The target is a carrier domain-containing protein from Flavobacteriaceae: MQTETDTKTKVKNYIIESTFDDVEKIKDDTLIFEEGILDSMGLLFLIEFLQEEFNLTTSDEELVVENFQSINNIIAFIESKM

The starting binder is a nanobody, numbered sequentially along its chain rather than by an antibody scheme: QVQLVESGGGMVQPGGSLRLSCAASGFTFSSYDMSWVRRAPGKGPEWVSTIKSSDGSTSYADSVKGRFTISRDNAKNTLYLQMNSLKPEDTALYYCTASPNPLEVRYVRDLQYWGQGTQVTVSS

The predicted pose of the binder on its target:
């Protein structure tokens, strides 16, 4: 049974596996681009992962960088599409 | 308006050399990571090399290591690719790309800009 908590777990695990940074530094409100955890290519791959894992249909106008700045932002974006 | 214009392609024999240039305008060149990507006939795009804006560090695909050298001249807003010991499998359309900092753009579609490409053909 999938829940909103399951969604957060999948997203957080992806970001942790996508970086060499210390896991303890990655919190739900950590600003992943300001902290250098992901770069532009990292964001593009993250979006591909989200679209496949959560079966999302997105338009270019919906893909705003601000929506992906933290785990909290990403979860809110996913939930807005459900 | 971001513009990337590649030049320096041409036809050369195996073992030959070419130097590609990419003239950039419409953005702060020194702040962008720059890359070369190539597309061979009948194949998808293949990453070739990147030079980072932060520290000038370079990286290369295994297929070109030791033969190709990426460089940039921030004063001239120009990216270069020196290609030595060219092989027939290097035949491709070579694209210059620019990657802005995600914090400087609003839309994901603006995270990578592409030029029109310059053709490199290696044959005897």
């Amino acid at each position: 049974m999938q829940t909103e908590t399951d969604t957060k777990t999948k997203v957080k695990n992806y970001i942790i596996e996508s970086t060499f940074d210390d896991v303890e530094k990655i919190k739900d409100d950590t600003l992943i681009f300001e902290e250098g955890i992901l770069d532009s290519m990292g964001l593009l791959f993250l979006i591909e992962f989200l679209q496949e894992e959560f079966n999302l249909t997105t338009s270019d106008e919906e893909l705003v960088v601000e929506n992906f700045q933290s785990i909290n932002n990403i979860i809110a974006f996913i939930e807005s599409k459900m | 308006q971001v513009q990337l214009v590649e030049s320096g392609g041409g036809m050369v024999q195996p073992g030959g050399s070419l130097r590609l240039s990419c003239a950039a305008s419409g953005f702060t060149f020194s702040s962008y990571d720059m890359s070369w990507v190539r597309r061979a006939p009948g194949k998808g795009p293949e990453w070739v090399s990147t030079i980072k804006s932060s520290d000038g560090s370079t990286s290369y695909a295994d297929s070109v290591k030791g033969r190709f050298t990426i460089s940039r001249d921030n004063a001239k807003n120009t990216l270069y690719l020196q290609m030595n010991s060219l092989k027939p499998e290097d035949t491709a359309l070579y694209y210059c790309t620019a990657s802005p900092n995600p914090l400087e753009v609003r839309y994901v579609r603006d995270l990578q800009y592409w030029g029109q490409g310059t053709q490199v053909t290696v044959s005897s």

Every structure and outcome here is a prediction drawn from a modelled interface, and nothing has been measured.

The first round tries Q112F in the binder's CDR3 loop, where the glutamine only grazes the target's M41 and L44. If the budget covers only variants that improve binding, does this one qualify? It does: predicted binding goes up, and Q112F becomes the incumbent, the design to beat. The phenylalanine rests against target S40, M41 and L44. Binder W47 also settles onto target M41 and F45, while binder L111 loses L44. A large nonpolar side chain probably suits this greasy helical surface better than a polar amide does.

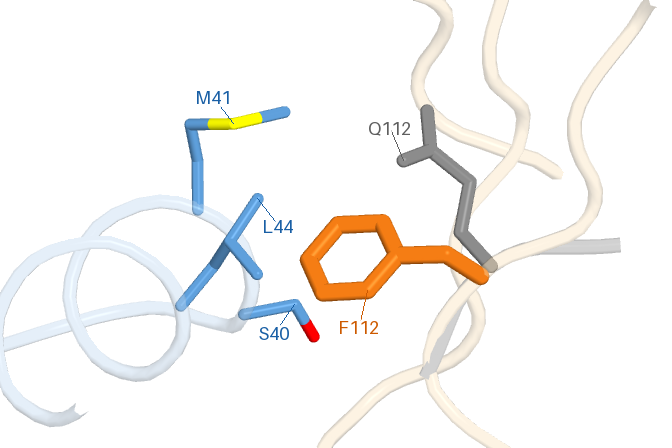
Q112F beside target S40, M41 and L44, with the old side chain in gray, the new one in orange and target residues in blue. Throughout, dashed lines are the polar contacts of just the one model drawn; the description keeps to bonds found in a majority of the models.

T97, also in CDR3, just brushes target M41. Is T97F worth synthesizing if the goal is tighter binding? No, it is predicted to bind worse, so threonine stays. The new ring reaches target M41 and L44, but binder F112 loses target S40 and M41, and binder K52 loses its salt bridge to target D39. The two phenylalanines may be competing for one patch.

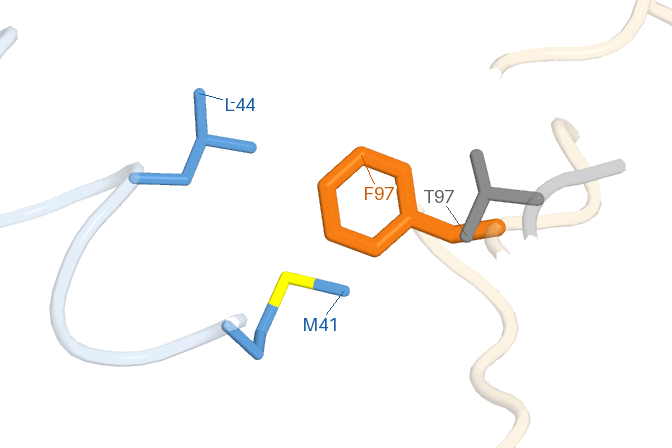
T97F with target M41 and L44.

The binder's N101, in CDR3, makes only glancing contact with target S40. True or false: compared with the incumbent, N101D changes predicted binding very little. True. The aspartate is just as peripheral, and its charge apparently finds nothing to pair with. Asparagine is kept.

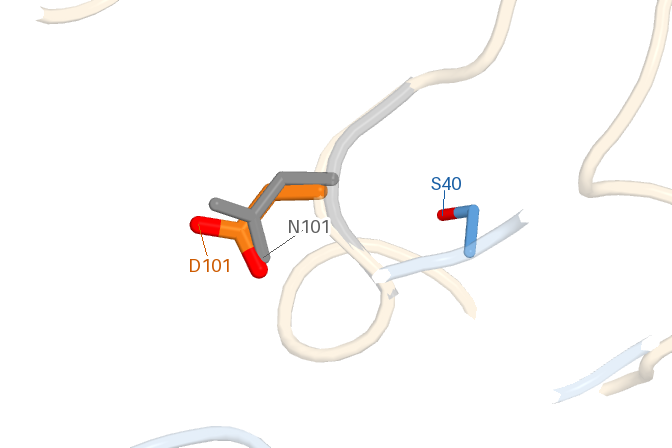
N101D near target S40.

Binder F112 lies against target S40, M41 and L44. Does F112L strengthen or weaken the complex? Neither, according to the prediction, and the incumbent keeps F112. Leucine still covers M41 and L44. Binder L111 picks up target S40 and L44, while binder P102 lets go of S40. An aromatic ring seems optional here if the replacement is nonpolar and reaches far enough.

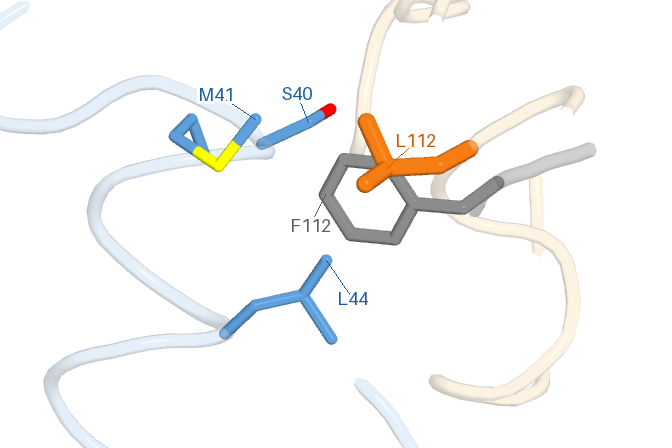
F112L against target S40, M41 and L44.

P100 in CDR3 hydrogen bonds to target S40 through its backbone. Would you expect P100L to push affinity up or down? Up, by a large predicted margin, and P100L joins Q112F in the incumbent. The backbone bond persists, and binder R109 gains a hydrogen bond to the backbone of target D60. The leucine side chain itself makes no new contact, so the size of the gain is hard to explain. Replacing a rigid proline may let the loop settle more comfortably.

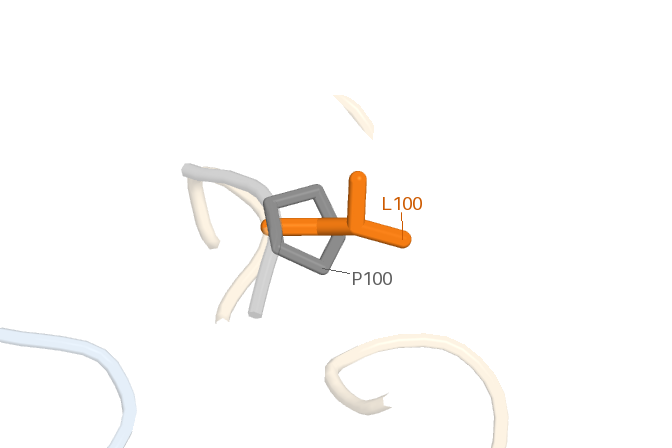
P100L, with no target residue near enough to be drawn.

R109 in CDR3 now both leans on target D60 and bonds to its backbone. Does R109L earn a place in a budget reserved for better binders? It doesn't; predicted binding is flat, and arginine stays. Leucine keeps the contact with D60 but gives up the hydrogen bond. That suggests the bond is worth little and is unlikely to be the main benefit of P100L.

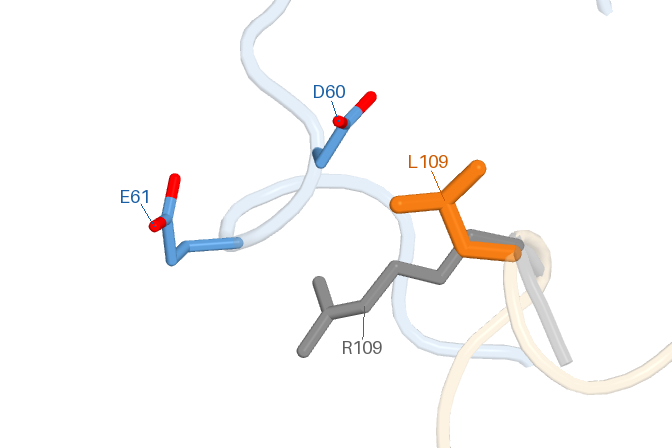
R109L beside target D60 and E61.

L111 in CDR3 sits against target S40 and L43. Is L111Y worth making in pursuit of tighter binding? No, it is expected to bind far worse, and it is dropped. Tyrosine keeps those contacts and hydrogen bonds to the target backbone at S40 and L44, but the surroundings shift. Binder S99 gains a bond to target S40 as binder L100 loses its own, binder P102 trades target F33 for L43, and the salt bridge from binder K52 to target D39 breaks. Accommodating the ring probably costs more than the new bonds repay.

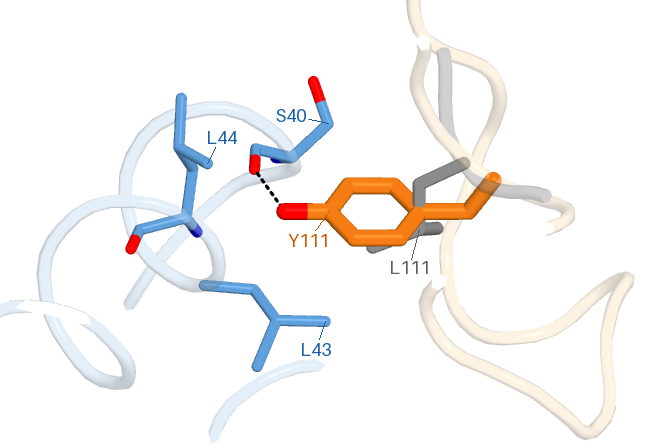
L111Y with target S40, L43 and L44.

V105 in CDR3 only skims target V65. True or false: V105L leaves binding about where the incumbent has it. False; predicted binding improves, and V105L is carried forward with Q112F and P100L. The leucine still only skims V65, and the changes appear elsewhere. Binder V108 gains target L43 and V65, the binder's framework residue V37 meets target F45, and binder L111 eases away from L43. The benefit looks indirect, perhaps from a subtle reseating of the loop.

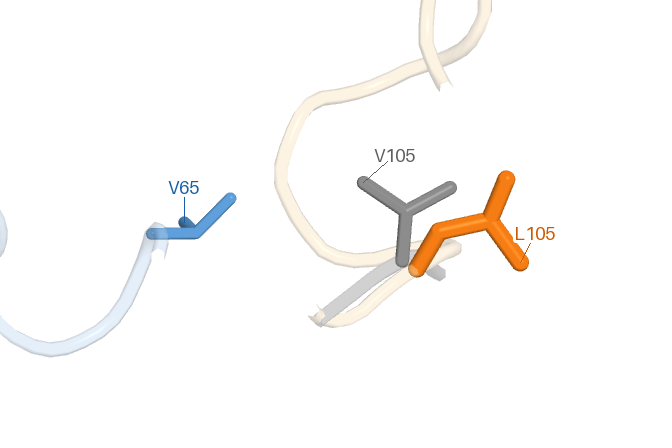
V105L near target V65.

S35, in the binder's CDR1, rests on target M41. Does S35K strengthen or weaken the complex? It weakens the modelled complex greatly, so serine remains. Lysine keeps the M41 contact and forms a salt bridge with target D39, and binder D33 no longer sits close to that like charge. However, binder K52 loses its own bridge to D39, and binder V37 moves from target F45 to M41. One bridge merely replaces another, probably at the price of crowding a long, charged side chain against a nonpolar patch.

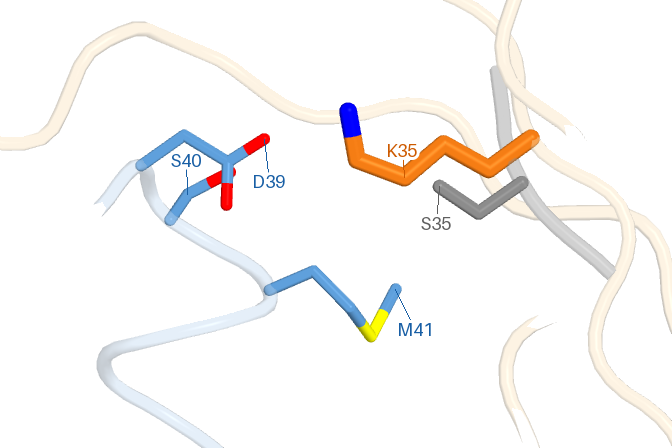
S35K with target D39, S40 and M41.

V108 in CDR3 nestles among target L43, I47, L63 and V65, with a backbone-to-backbone hydrogen bond to L63. Which way does V108M move affinity? Sharply down in the prediction, and valine stays. Methionine preserves the backbone bond and most of the packing, exchanging target V65 for L44. That modest change does not explain so large a loss, though a compact, branched side chain may fit this spot better than a long, flexible one.

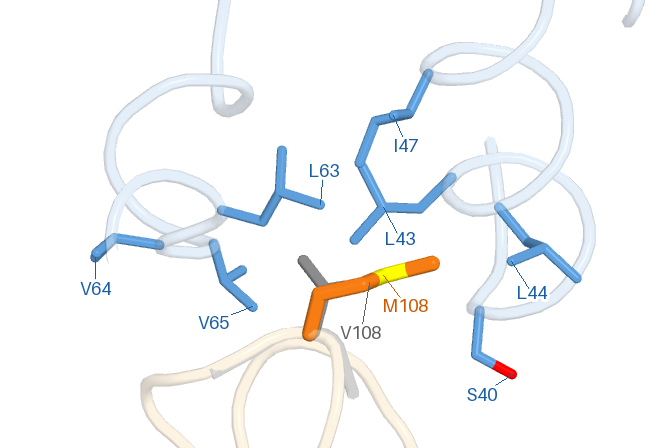
V108M among target residues including L43, L44, I47, L63 and V65.

Binder L100 engages the target through its backbone bond to S40. With funds only for improved binders, does L100G make the cut? It doesn't; computed binding goes down, and leucine is retained. The backbone bond survives, but binder P102 slips off target D39 and S40. Removing proline is therefore unlikely to be the whole story at this position. Leucine may help hold a loop shape that flexible glycine cannot.

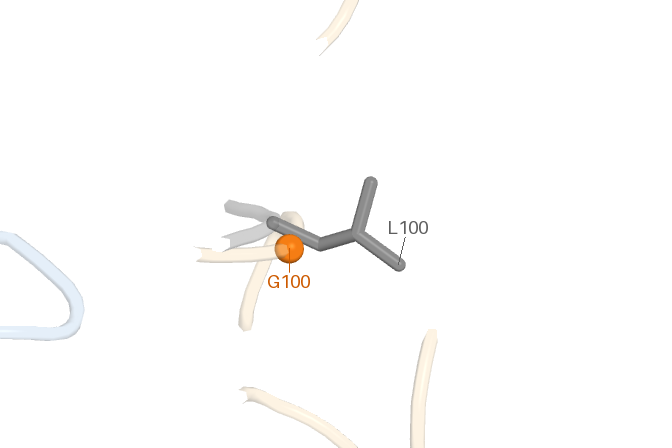
L100G, with no target residue within drawing range.

Back at F112, the binder's ring spans target S40, M41 and L44. Is F112V worth synthesizing for a tighter complex? No, predicted binding is much worse, and F112 stays. Valine touches the same residues, and binder L111 gains target L43 and V65. But binder S35 and W47 both lose target M41, and binder P102 loses target D39. Since leucine was tolerated here, valine may be too short, or branch too near the backbone, to support the surrounding packing.

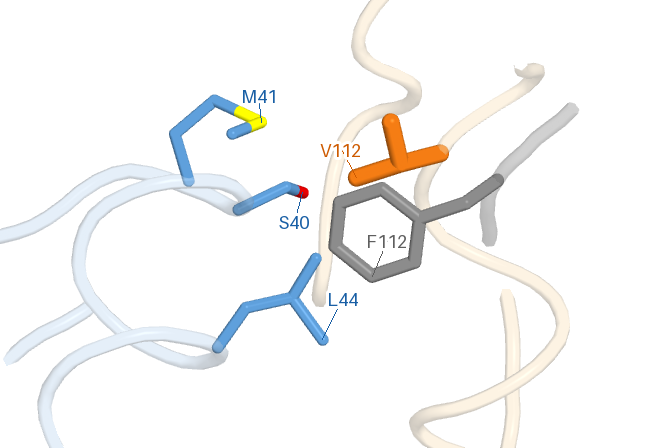
F112V against target S40, M41 and L44.

R106 in CDR3 lies along target V64 and pairs its backbone with that of target V65. True or false: R106K makes little difference to predicted binding. True, so the incumbent is unchanged. Lysine reproduces both interactions, as seems reasonable for another long, positively charged side chain.

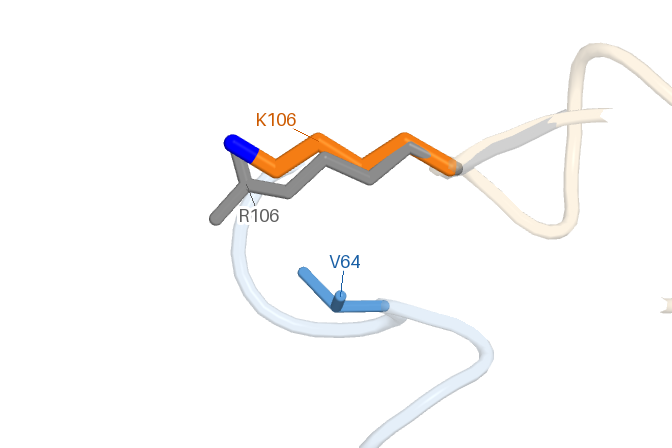
R106K beside target V64.

In the incumbent, binder L111 now makes only light contact with target S40, L43 and V65. Does L111F make the complex stronger or weaker? Much weaker, in the model, and leucine is kept. The ring presses on L43 and V65, and binder R106 gains a salt bridge to target E66, but binder V108 loses its contact with V65. Both aromatic replacements at 111 fare badly, which points to the bulk of the ring, more than tyrosine's hydroxyl, as the likely problem.

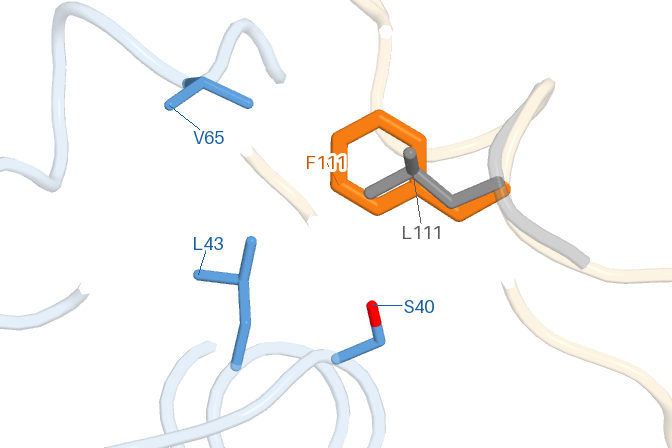
L111F with target S40, L43 and V65.

The next round returns to binder F112 and its hold on target S40, M41 and L44. Does F112T send affinity up or down? Far down, by prediction, so the mutation is discarded. Threonine retains only L44. In the binder's framework, W47 loses target M41 and W114 loses target L44. Threonine is shaped like valine and is more polar, supporting the idea that this site needs nonpolar reach.

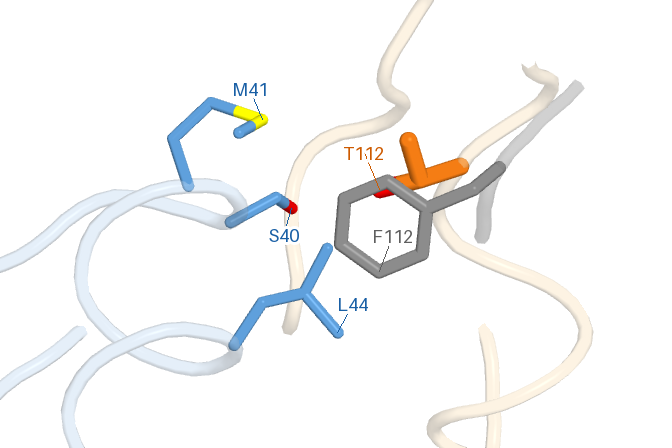
F112T beside target S40, M41 and L44.

Binder R106 still contacts target V64 and bonds to the backbone of target V65. Does R106L qualify if only gains in binding are funded? It doesn't; predicted binding falls, and arginine stays. Leucine keeps both local interactions, although binder W47 loses target M41. Given that lysine was tolerated, either side-chain length or positive charge may matter.

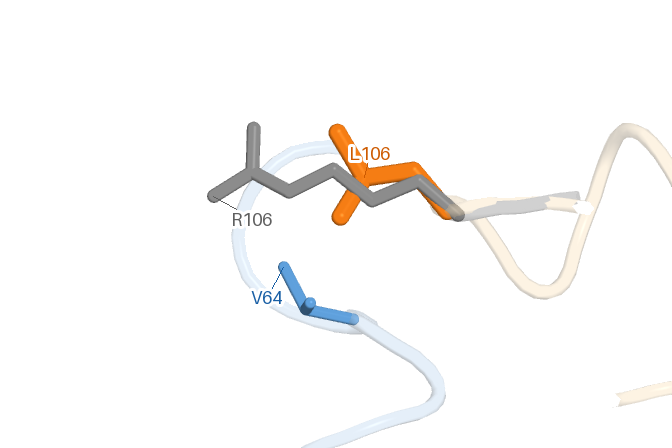
R106L next to target V64.

R106M puts a long, unbranched, neutral side chain in place of the same arginine, beside target V64 and V65. Is it worth making for tighter binding? No, it is predicted to bind worse and is set aside. The backbone bond holds, but the packing against V64 is lost. Length alone seems insufficient. Positive charge may help near this acidic stretch of the target, although R106 forms no salt bridge in the incumbent.

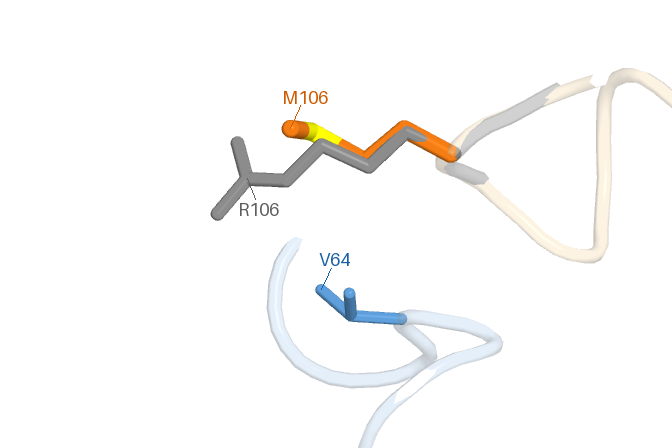
R106M next to target V64.

Binder V108 sits among target L43, I47, L63 and V65, bonded to the backbone of L63. True or false: V108W hardly alters binding. False; predicted binding deteriorates severely, and valine is retained. Tryptophan keeps the backbone bond and spreads onto target F33, V64 and F68 while leaving I47. Binder S99 bonds to target S40 in place of binder L100, and binder V37 loses target F45. Binder D33 also moves clear of target D39. The large ring probably forces the binder out of its preferred seat, despite touching more of the target.

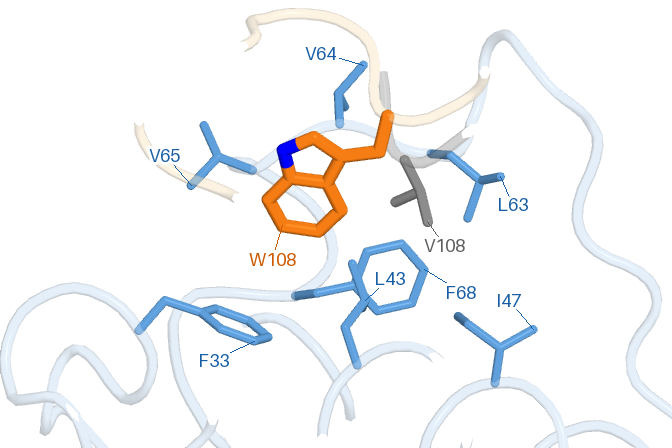
V108W among target F33, L43, I47, L63, V64, V65 and F68.

The best design overall is P100L+V105L+Q112F, which has a confidently modelled interface and is predicted to bind far better than the starting nanobody.

Its sequence is: QVQLVESGGGMVQPGGSLRLSCAASGFTFSSYDMSWVRRAPGKGPEWVSTIKSSDGSTSYADSVKGRFTISRDNAKNTLYLQMNSLKPEDTALYYCTASLNPLELRYVRDLFYWGQGTQVTVSS

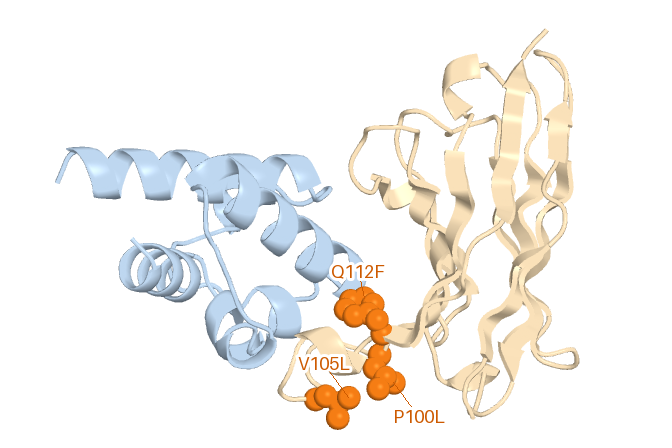
The whole final complex, with the target in pale blue, the binder in pale orange and the side chains that differ from the start as orange spheres.

The predictions favor a binder that covers the target's nonpolar helical face at M41, L43, L44, F45 and I47, mainly through CDR3. Binder position 112 needs a hydrophobic side chain with reach: phenylalanine or leucine serves, while glutamine does less well and valine and threonine do badly. Position 108 does best with compact valine, and 111 prefers leucine to either aromatic tried. Binder S35, V37, W47, T97 and W114 complete the cover over target M41, L44 and F45.

Around that core, the favored design has backbone hydrogen bonds from binder L100, R106 and V108 to target S40, V65 and L63, respectively. It also keeps binder P102 and L103 on target F33, and the salt bridge from binder K52 to target D39. Leucine is preferred at 100 and 105, apparently for its effect on the loop. Position 106 favors arginine or lysine, while 101 and 109 tolerate the replacements tried.

The predictions argue against extra bulk at binder positions 97, 108 and 111, lysine at 35, glycine at 100 and nonpolar replacements at 106. On this target, a new contact or hydrogen bond is seldom predicted to pay off when it comes from forcing a larger side chain into a spot that is already well filled.